An arginine sits just beyond a short glycine-rich loop in acylphosphatase from Borrelia garinii subsp. bavariensis, at a site that offers a binder positive charge, exposed backbone and several aromatic rings. An 89-residue minibinder was modelled against it. Every structure and binding outcome here came from computational prediction, not measurement.

Target sequence: MYKQQYFISGKVQGVGFRFFTEQIANNMKLKGFVKNLNDGRVEIVAFFNTNEQMKKFEKLLKNGNKYSNIENIEKKTLDENYPFQFNNFKIYY

Starting binder sequence: MKLKYTEKQLKEFVKIAKKFGVSKKSGKKILKSFVRNVNDEGIEDANEARKLLVSLLAKKAKKSKKAKKMSIFDYYYLLDKFFDDLVKR

This is the structural model for those sequences.
């Protein structure tokens, strides 16, 4: 299992990017969340069963929606001590 | 949740609704009804509330030529900042 945290910079807030992310994740049956941060970035946490699933998500994410402009994606691997579990993928407000 | 909106937010929503061909009068009614429904029904999940607002706007907009050319992504794009500000405390 791959547990990843992403921080997305660019024109990514107020442009429907969280909904775009949610649609990708639900179509792939991923678990986790997407959230706007106060610093203007978008945070994503997603759990993957395979490396291929993770790479597919990242490719789709990098395309963005037609209203967004992704300038940078910072990726961090979450370890087994990460305390939160998810049964779905939601936008956190 | 207990939603409230300012006059600035009401005017902002009306501008968004007009992009879907919804009149000022109807736009005002939609926001007022939405807030009442969320509060009266005790909706606590912001994602559920967001879907309700989009549904109410889309239902009123379905007669409009502008709205017929728009997808669900256009609703979420135009409402993204407005809804985020509305539910933020």
């Amino acid at each position: 299992m791959y547990k990843q945290q992403y921080f997305i910079s660019g024109k990514v807030q107020g442009v429907g990017f969280r909904f775009f992310t949610e649609q990708i994740a639900n179509n792939m049956k991923l678990k986790g969340f997407v959230k706007n941060l106060n610093d203007g970035r978008v945070e994503i946490v997603a759990f993957f069963n395979t490396n291929e699933q993770m790479k597919k998500f990242e490719k789709l994410l990098k395309n963005g929606n037609k209203y967004s402009n992704i300038e940078n994606i910072e990726k961090k691997t979450l370890d087994e001590n990460y305390p939160f579990q998810f049964n779905n993928f939601k936008i956190y407000y | 949740m207990k939603l409230k909106y300012t006059e600035k937010q009401l005017k902002e929503f009306v501008k968004i609704a007009k992009k879907f061909g919804v009149s000022k009068k109807s736009g005002k009614k939609i926001l007022k009804s939405f807030v009442r429904n969320v509060n009266d029904e005790g909706i606590e999940d912001a994602n559920e509330a967001r879907k309700l607002l989009v549904s109410l706007l889309a239902k009123k907009a379905k007669k409009s030529k502008k709205a017929k050319k728009m997808s669900i992504f256009d609703y979420y794009y135009l409402l993204d900042k407005f809804f985020d500000d509305l539910v933020k405390r």

The binder met the target through helix 5, helix 3 and a neighboring loop. All substitutions were made in the binder, each round building on the running best, initially the starting design.

Round 1 tested N47S+D74G. N47 had hydrogen-bonded to the backbone of target I91, while D74 formed a salt bridge with target K66 and a hydrogen bond with Y67. The variant scored far below the start and could not be placed reliably. Glycine may have cost both the aspartate's contacts and some helix stability.

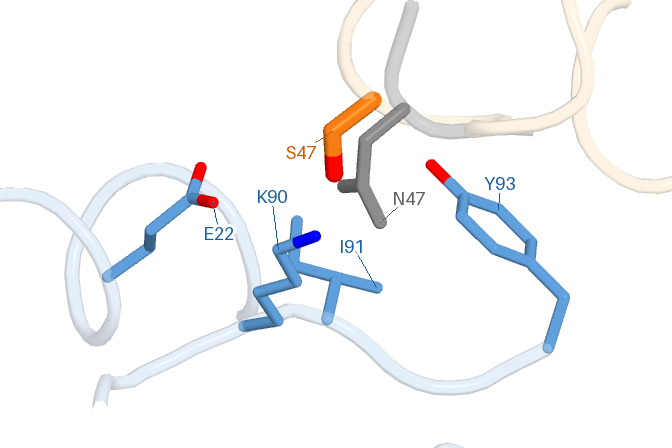
N47S near target E22, K90, I91 and Y93, with the old side chain gray, the new one orange and target residues blue. Only one of the repeated predictions is pictured each time, with dashes for its possible hydrogen bonds; the text follows the consensus of the predictions, so the two can differ.

Round 2 introduced D74F+D80F. Besides D74's link to target K66 and Y67, this replaced D80, which hydrogen-bonded to the target's G14–V15–G16 backbone and paired with R18. Predicted affinity decreased sharply, and no dependable binding mode emerged. Phenyl rings probably could not satisfy these polar partners.

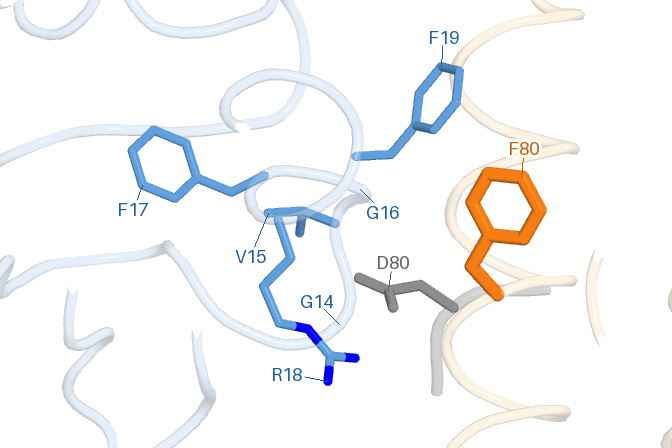
D80F laid onto the earlier pose, beside target residues G14 through F19.

In round 3, N47S+R50K altered the asparagine that bonded to target I91 and an arginine that engaged target E22 and Y93. The modelled interface improved, and this became the running best. S47 only grazed the target, K50 lay near the like-charged target R18, and binder K81 settled against target G14 as binder V87 eased away from Y93. These contacts did not explain the gain, but they cast suspicion on D74G in round 1.

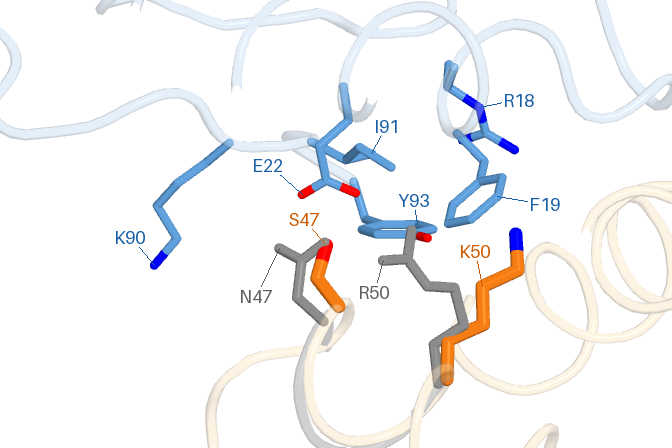
R50K and N47S with target R18, F19, E22, K90, I91 and Y93.

D45E+Y76F followed in round 4. D45 was then only brushing target K90, and Y76 rested on target F19. The result was a much poorer predicted binder. Yet E45 bridged to K90, F76 stayed on F19, and binder K51 gained a salt bridge with target E22. K81 lost its packing against G14, but the cause of the decline was unclear.

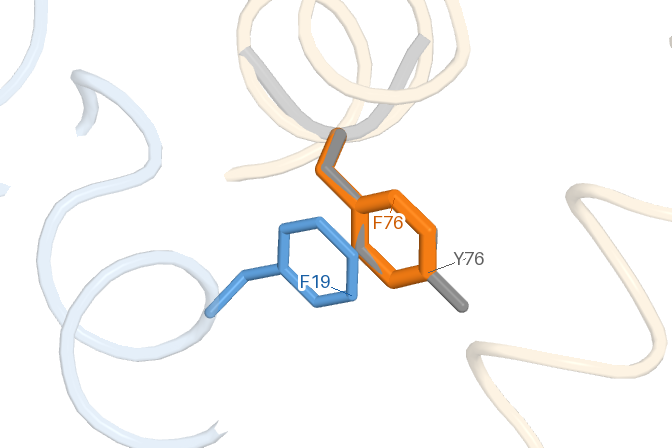
Y76F beside target F19.

Round 5 combined A46F, at an alanine lying against target Y93, with D80G, at the aspartate held by the target's glycine-rich loop. The pair was predicted to destabilize the complex severely, leaving its arrangement uncertain. Glycine had no carboxylate to offer the loop, and phenylalanine may have crowded Y93.

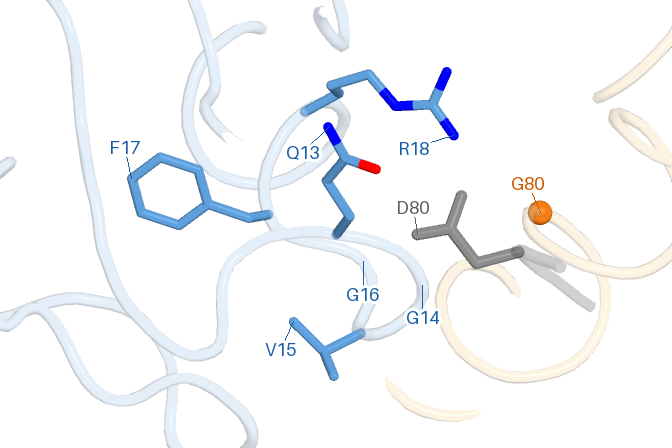
D80G superimposed on the earlier pose, with target Q13 through R18.

Round 6 brought S47E+F83Q. S47 had lightly touched target E22, I91 and Y93, and F83 had leaned on Y93. This design scored well below the running best. E47 packed against I91 and hydrogen-bonded to Y93 but approached the negative E22, while Q83 made no lasting contact. Repulsion and lost aromatic packing plausibly outweighed the additions.

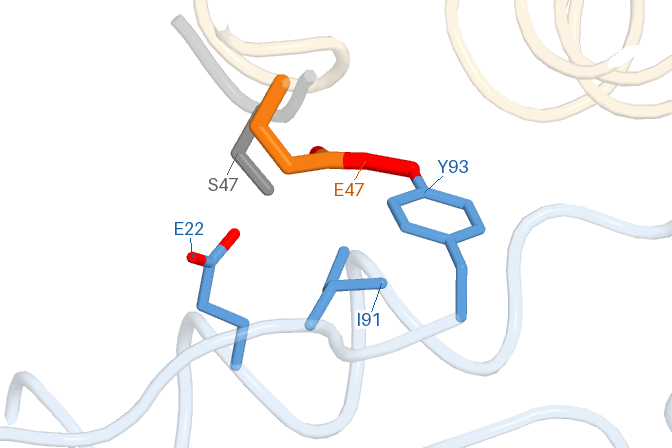
S47E among target E22, I91 and Y93.

In round 7, D80W+V87M replaced the loop-binding aspartate and a valine at the fringe of target Y93. Predicted affinity decreased steeply, with no trustworthy placement of the binder. A bulky indole was probably ill suited to a site of backbone NH groups and positive charge.

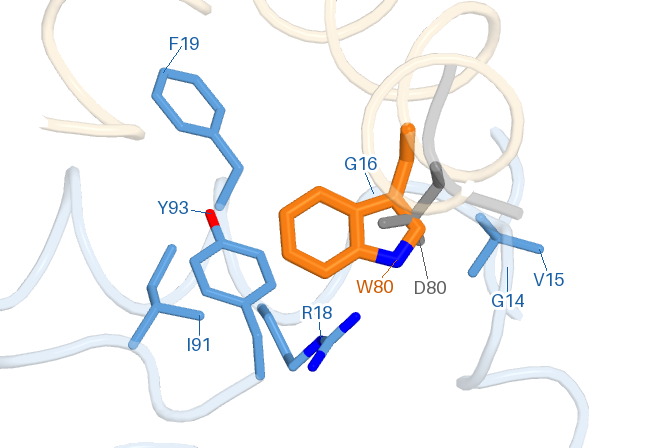
D80W with target G14, V15, G16, R18, F19, I91 and Y93.

Round 8 tried Y76H+R89Q, changing the tyrosine on target F19 and a terminal arginine with no persistent target contact. The variant was a better predicted binder and became the running best. H76 kept the F19 contact and Q89 remained free. Binder K51 paired with target E22, K50 no longer crowded target R18, and K81 loosened from G14. Better charge placement may have helped, although the K51 bridge had not rescued round 4, and neither substitution could be credited alone.

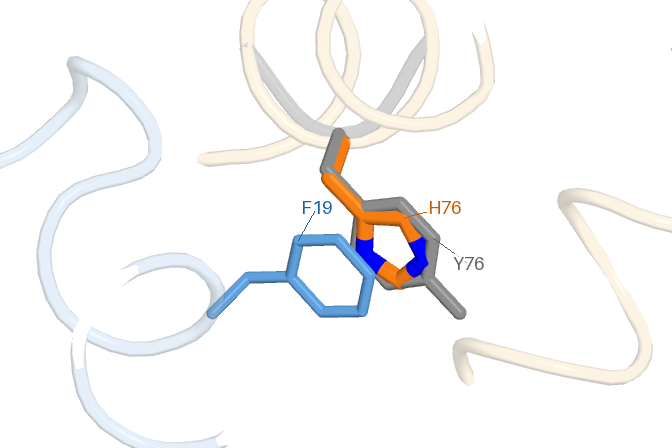
Y76H next to target F19.

Round 9 applied D45R+D80N to two aspartates, now salt-bridged to target K90 and R18 respectively. The modelled interface deteriorated badly, and the binder found no convincing position. Arginine would be expected to repel K90, while asparagine kept aspartate's shape without its charge.

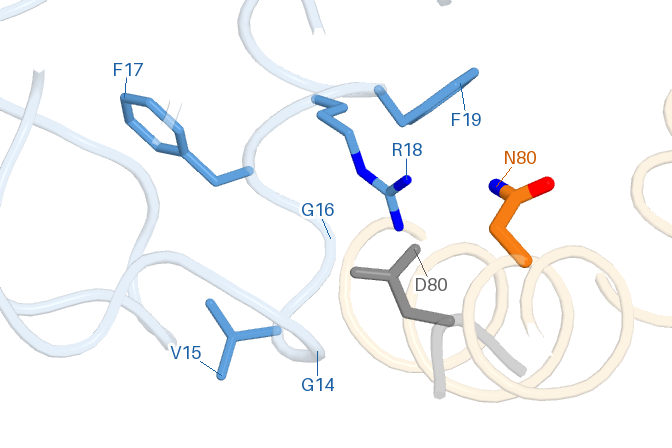
D80N set onto the earlier pose, alongside target G14 through F19.

With D45A+A46F, round 10 changed the partner of target K90 and the adjacent alanine against target Y93. It scored far below the running best and yielded no reliable complex. Losing the salt bridge, overfilling the space beside Y93, or both could have been responsible.

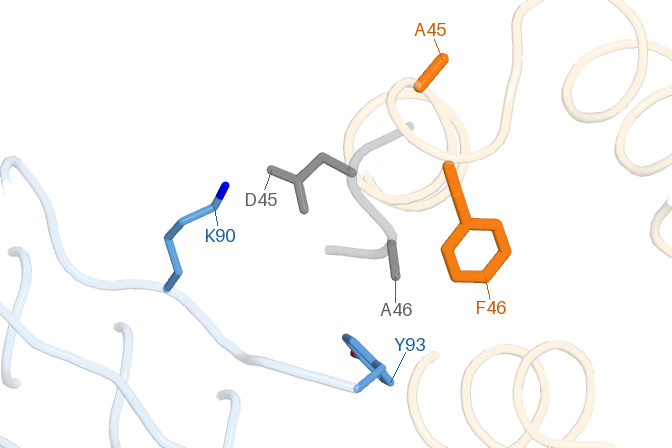
D45A and A46F overlaid on the earlier pose, near target K90 and Y93.

Round 11 paired I72L, at a residue resting on target F19, with D80N, at the loop-binding aspartate. Predicted affinity again decreased greatly, and the binding mode was unresolved. Because isoleucine to leucine was a mild exchange, the missing charge at position 80 was the likelier cause.

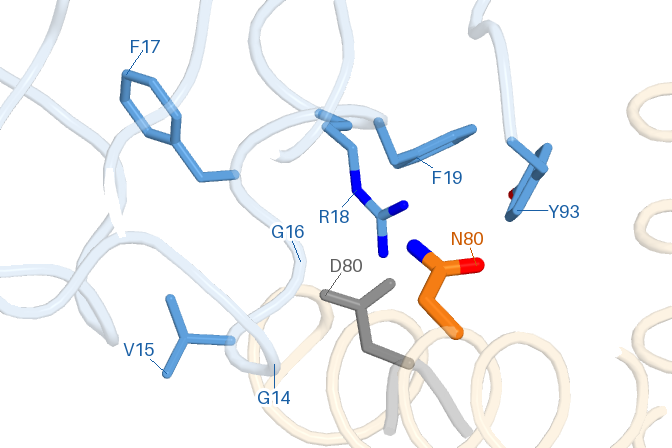
D80N mapped onto the earlier pose, with target G14 through F19 and Y93.

In round 12, K50G+K51M replaced one lysine skimming target Y93 and another paired with target E22. These substitutions were predicted to destabilize the complex markedly. G50 had no stable contact and M51 merely brushed target F19. A new hydrogen bond from binder S47 to E22 apparently could not offset the lost salt bridge or a glycine within helix 3.

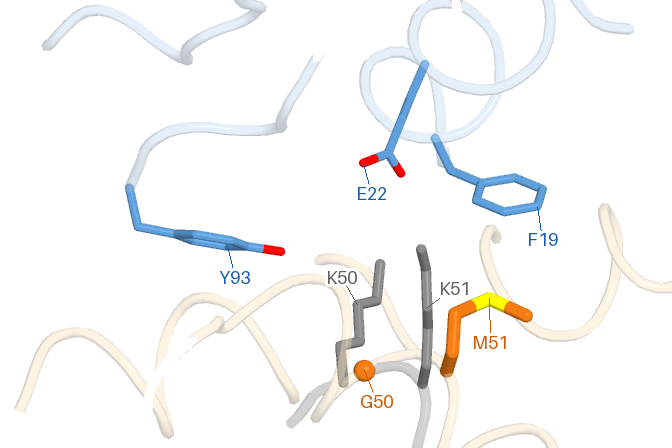
K51M and K50G with target F19, E22 and Y93.

K81Y+V87Y, in round 13, altered residues in slight contact with target G14 and Y93 respectively. The variant was a far poorer predicted binder. Y81 remained marginal, Y87 made no consistent contact, and binder K50 drifted back toward target R18. That repulsion may have contributed, but the contacts hardly accounted for so large a drop.

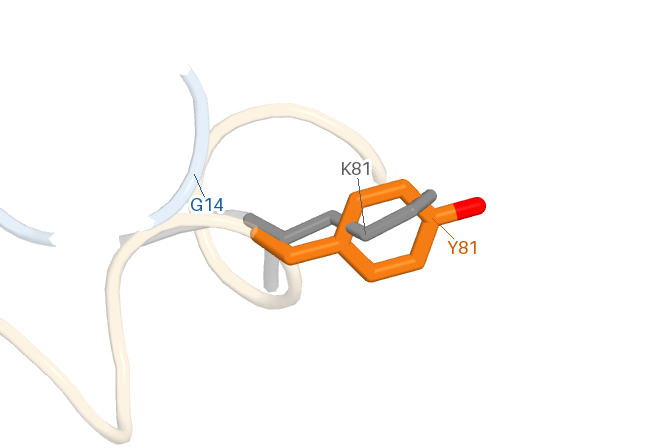
K81Y near target G14.

Round 14 examined K50F+H76K, at the lysine bordering target Y93 and the histidine on target F19. The modelled interface deteriorated substantially. Both new side chains lay against F19, but binder I72 and F73 lost their hold on it, and binder K51 parted from target E22. The newcomers seemed to have displaced more useful contacts.

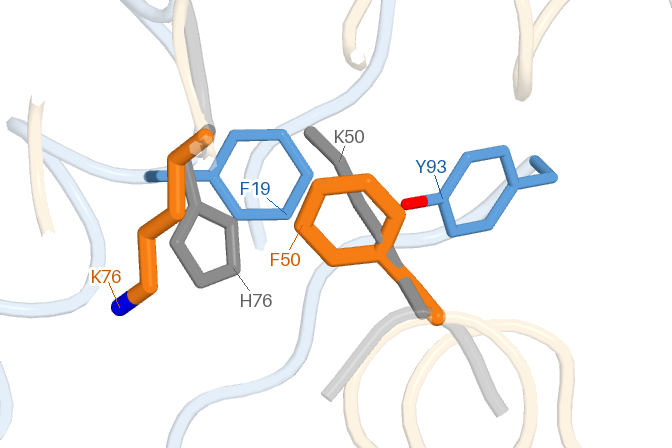
H76K and K50F with target F19 and Y93.

Round 15 used D45Q+H76V, replacing partners of target K90 and F19. It scored far below the running best, without a credible docked arrangement. Glutamine could not form a salt bridge, and the short, branched valine may have suited neither F19 nor the helix.

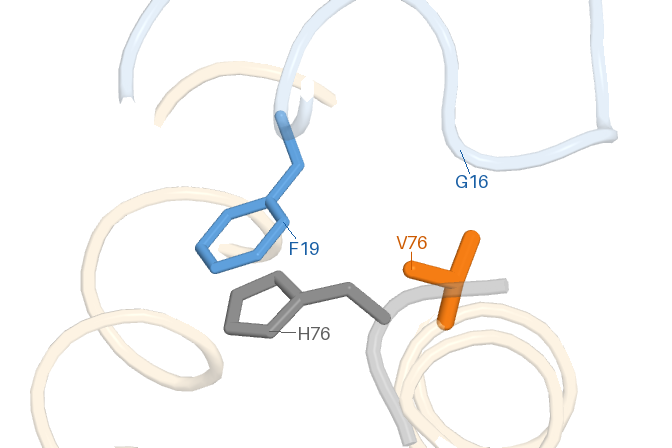
H76V beside target G16 and F19.

In round 16, F73M+D74M changed a phenylalanine against target F19 and Q23 and the aspartate bound to target K66 and Y67. Predicted affinity decreased sharply. The binder shifted: M73 met target F20, M74 found no regular partner, and binder I72 left F19. The flexible methionines probably replaced neither the ring nor the charge.

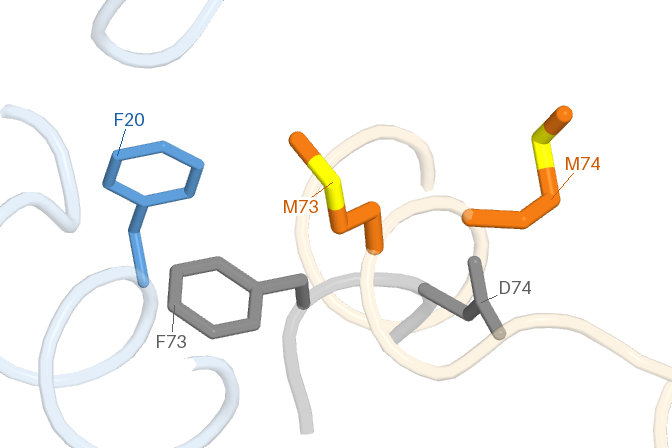
F73M and D74M near target F20, with the old binder laid onto the new pose.

The best design overall came from round 8 and carried N47S+R50K+Y76H+R89Q. It scored far above the start, with a confidently predicted interface.

Final binder sequence: MKLKYTEKQLKEFVKIAKKFGVSKKSGKKILKSFVRNVNDEGIEDASEAKKLLVSLLAKKAKKSKKAKKMSIFDYHYLLDKFFDDLVKQ

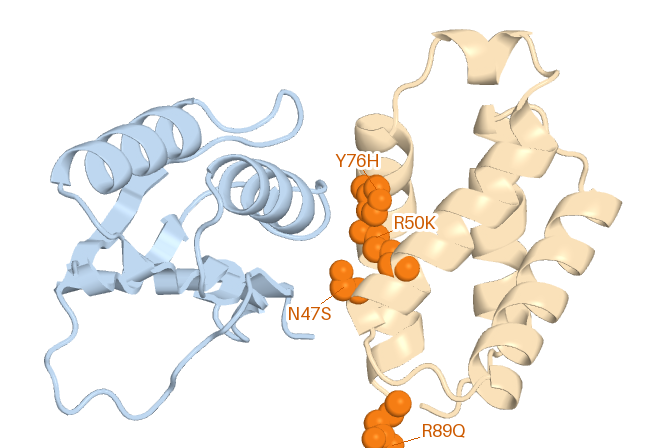
The final complex, with the target pale blue, the binder pale orange and side chains differing from the start as orange spheres.

For this target, the predictions favored well-placed carboxylates: binder D80 against the target's G14–G16 backbone and R18, D74 against K66 and Y67, and D45 against K90. Every variant replacing one of these fared much worse, even with asparagine or glutamate, although each also carried another substitution. Binder D84 also paired with target R18 but was never varied, and binder K51 supplied a positive partner for target E22.

Around these charges, the models favored binder I72, F73 and H76 against target F19, an aromatic Y77 (also untested) against target V15 and Y67, and a small A46 with an aromatic F83 against target Y93. They disfavored variants that put glycine in the binding helices, acid near target E22, or extra bulk at binder positions 46, 80, 81 and 87. Added contacts alone were no guarantee of higher predicted affinity.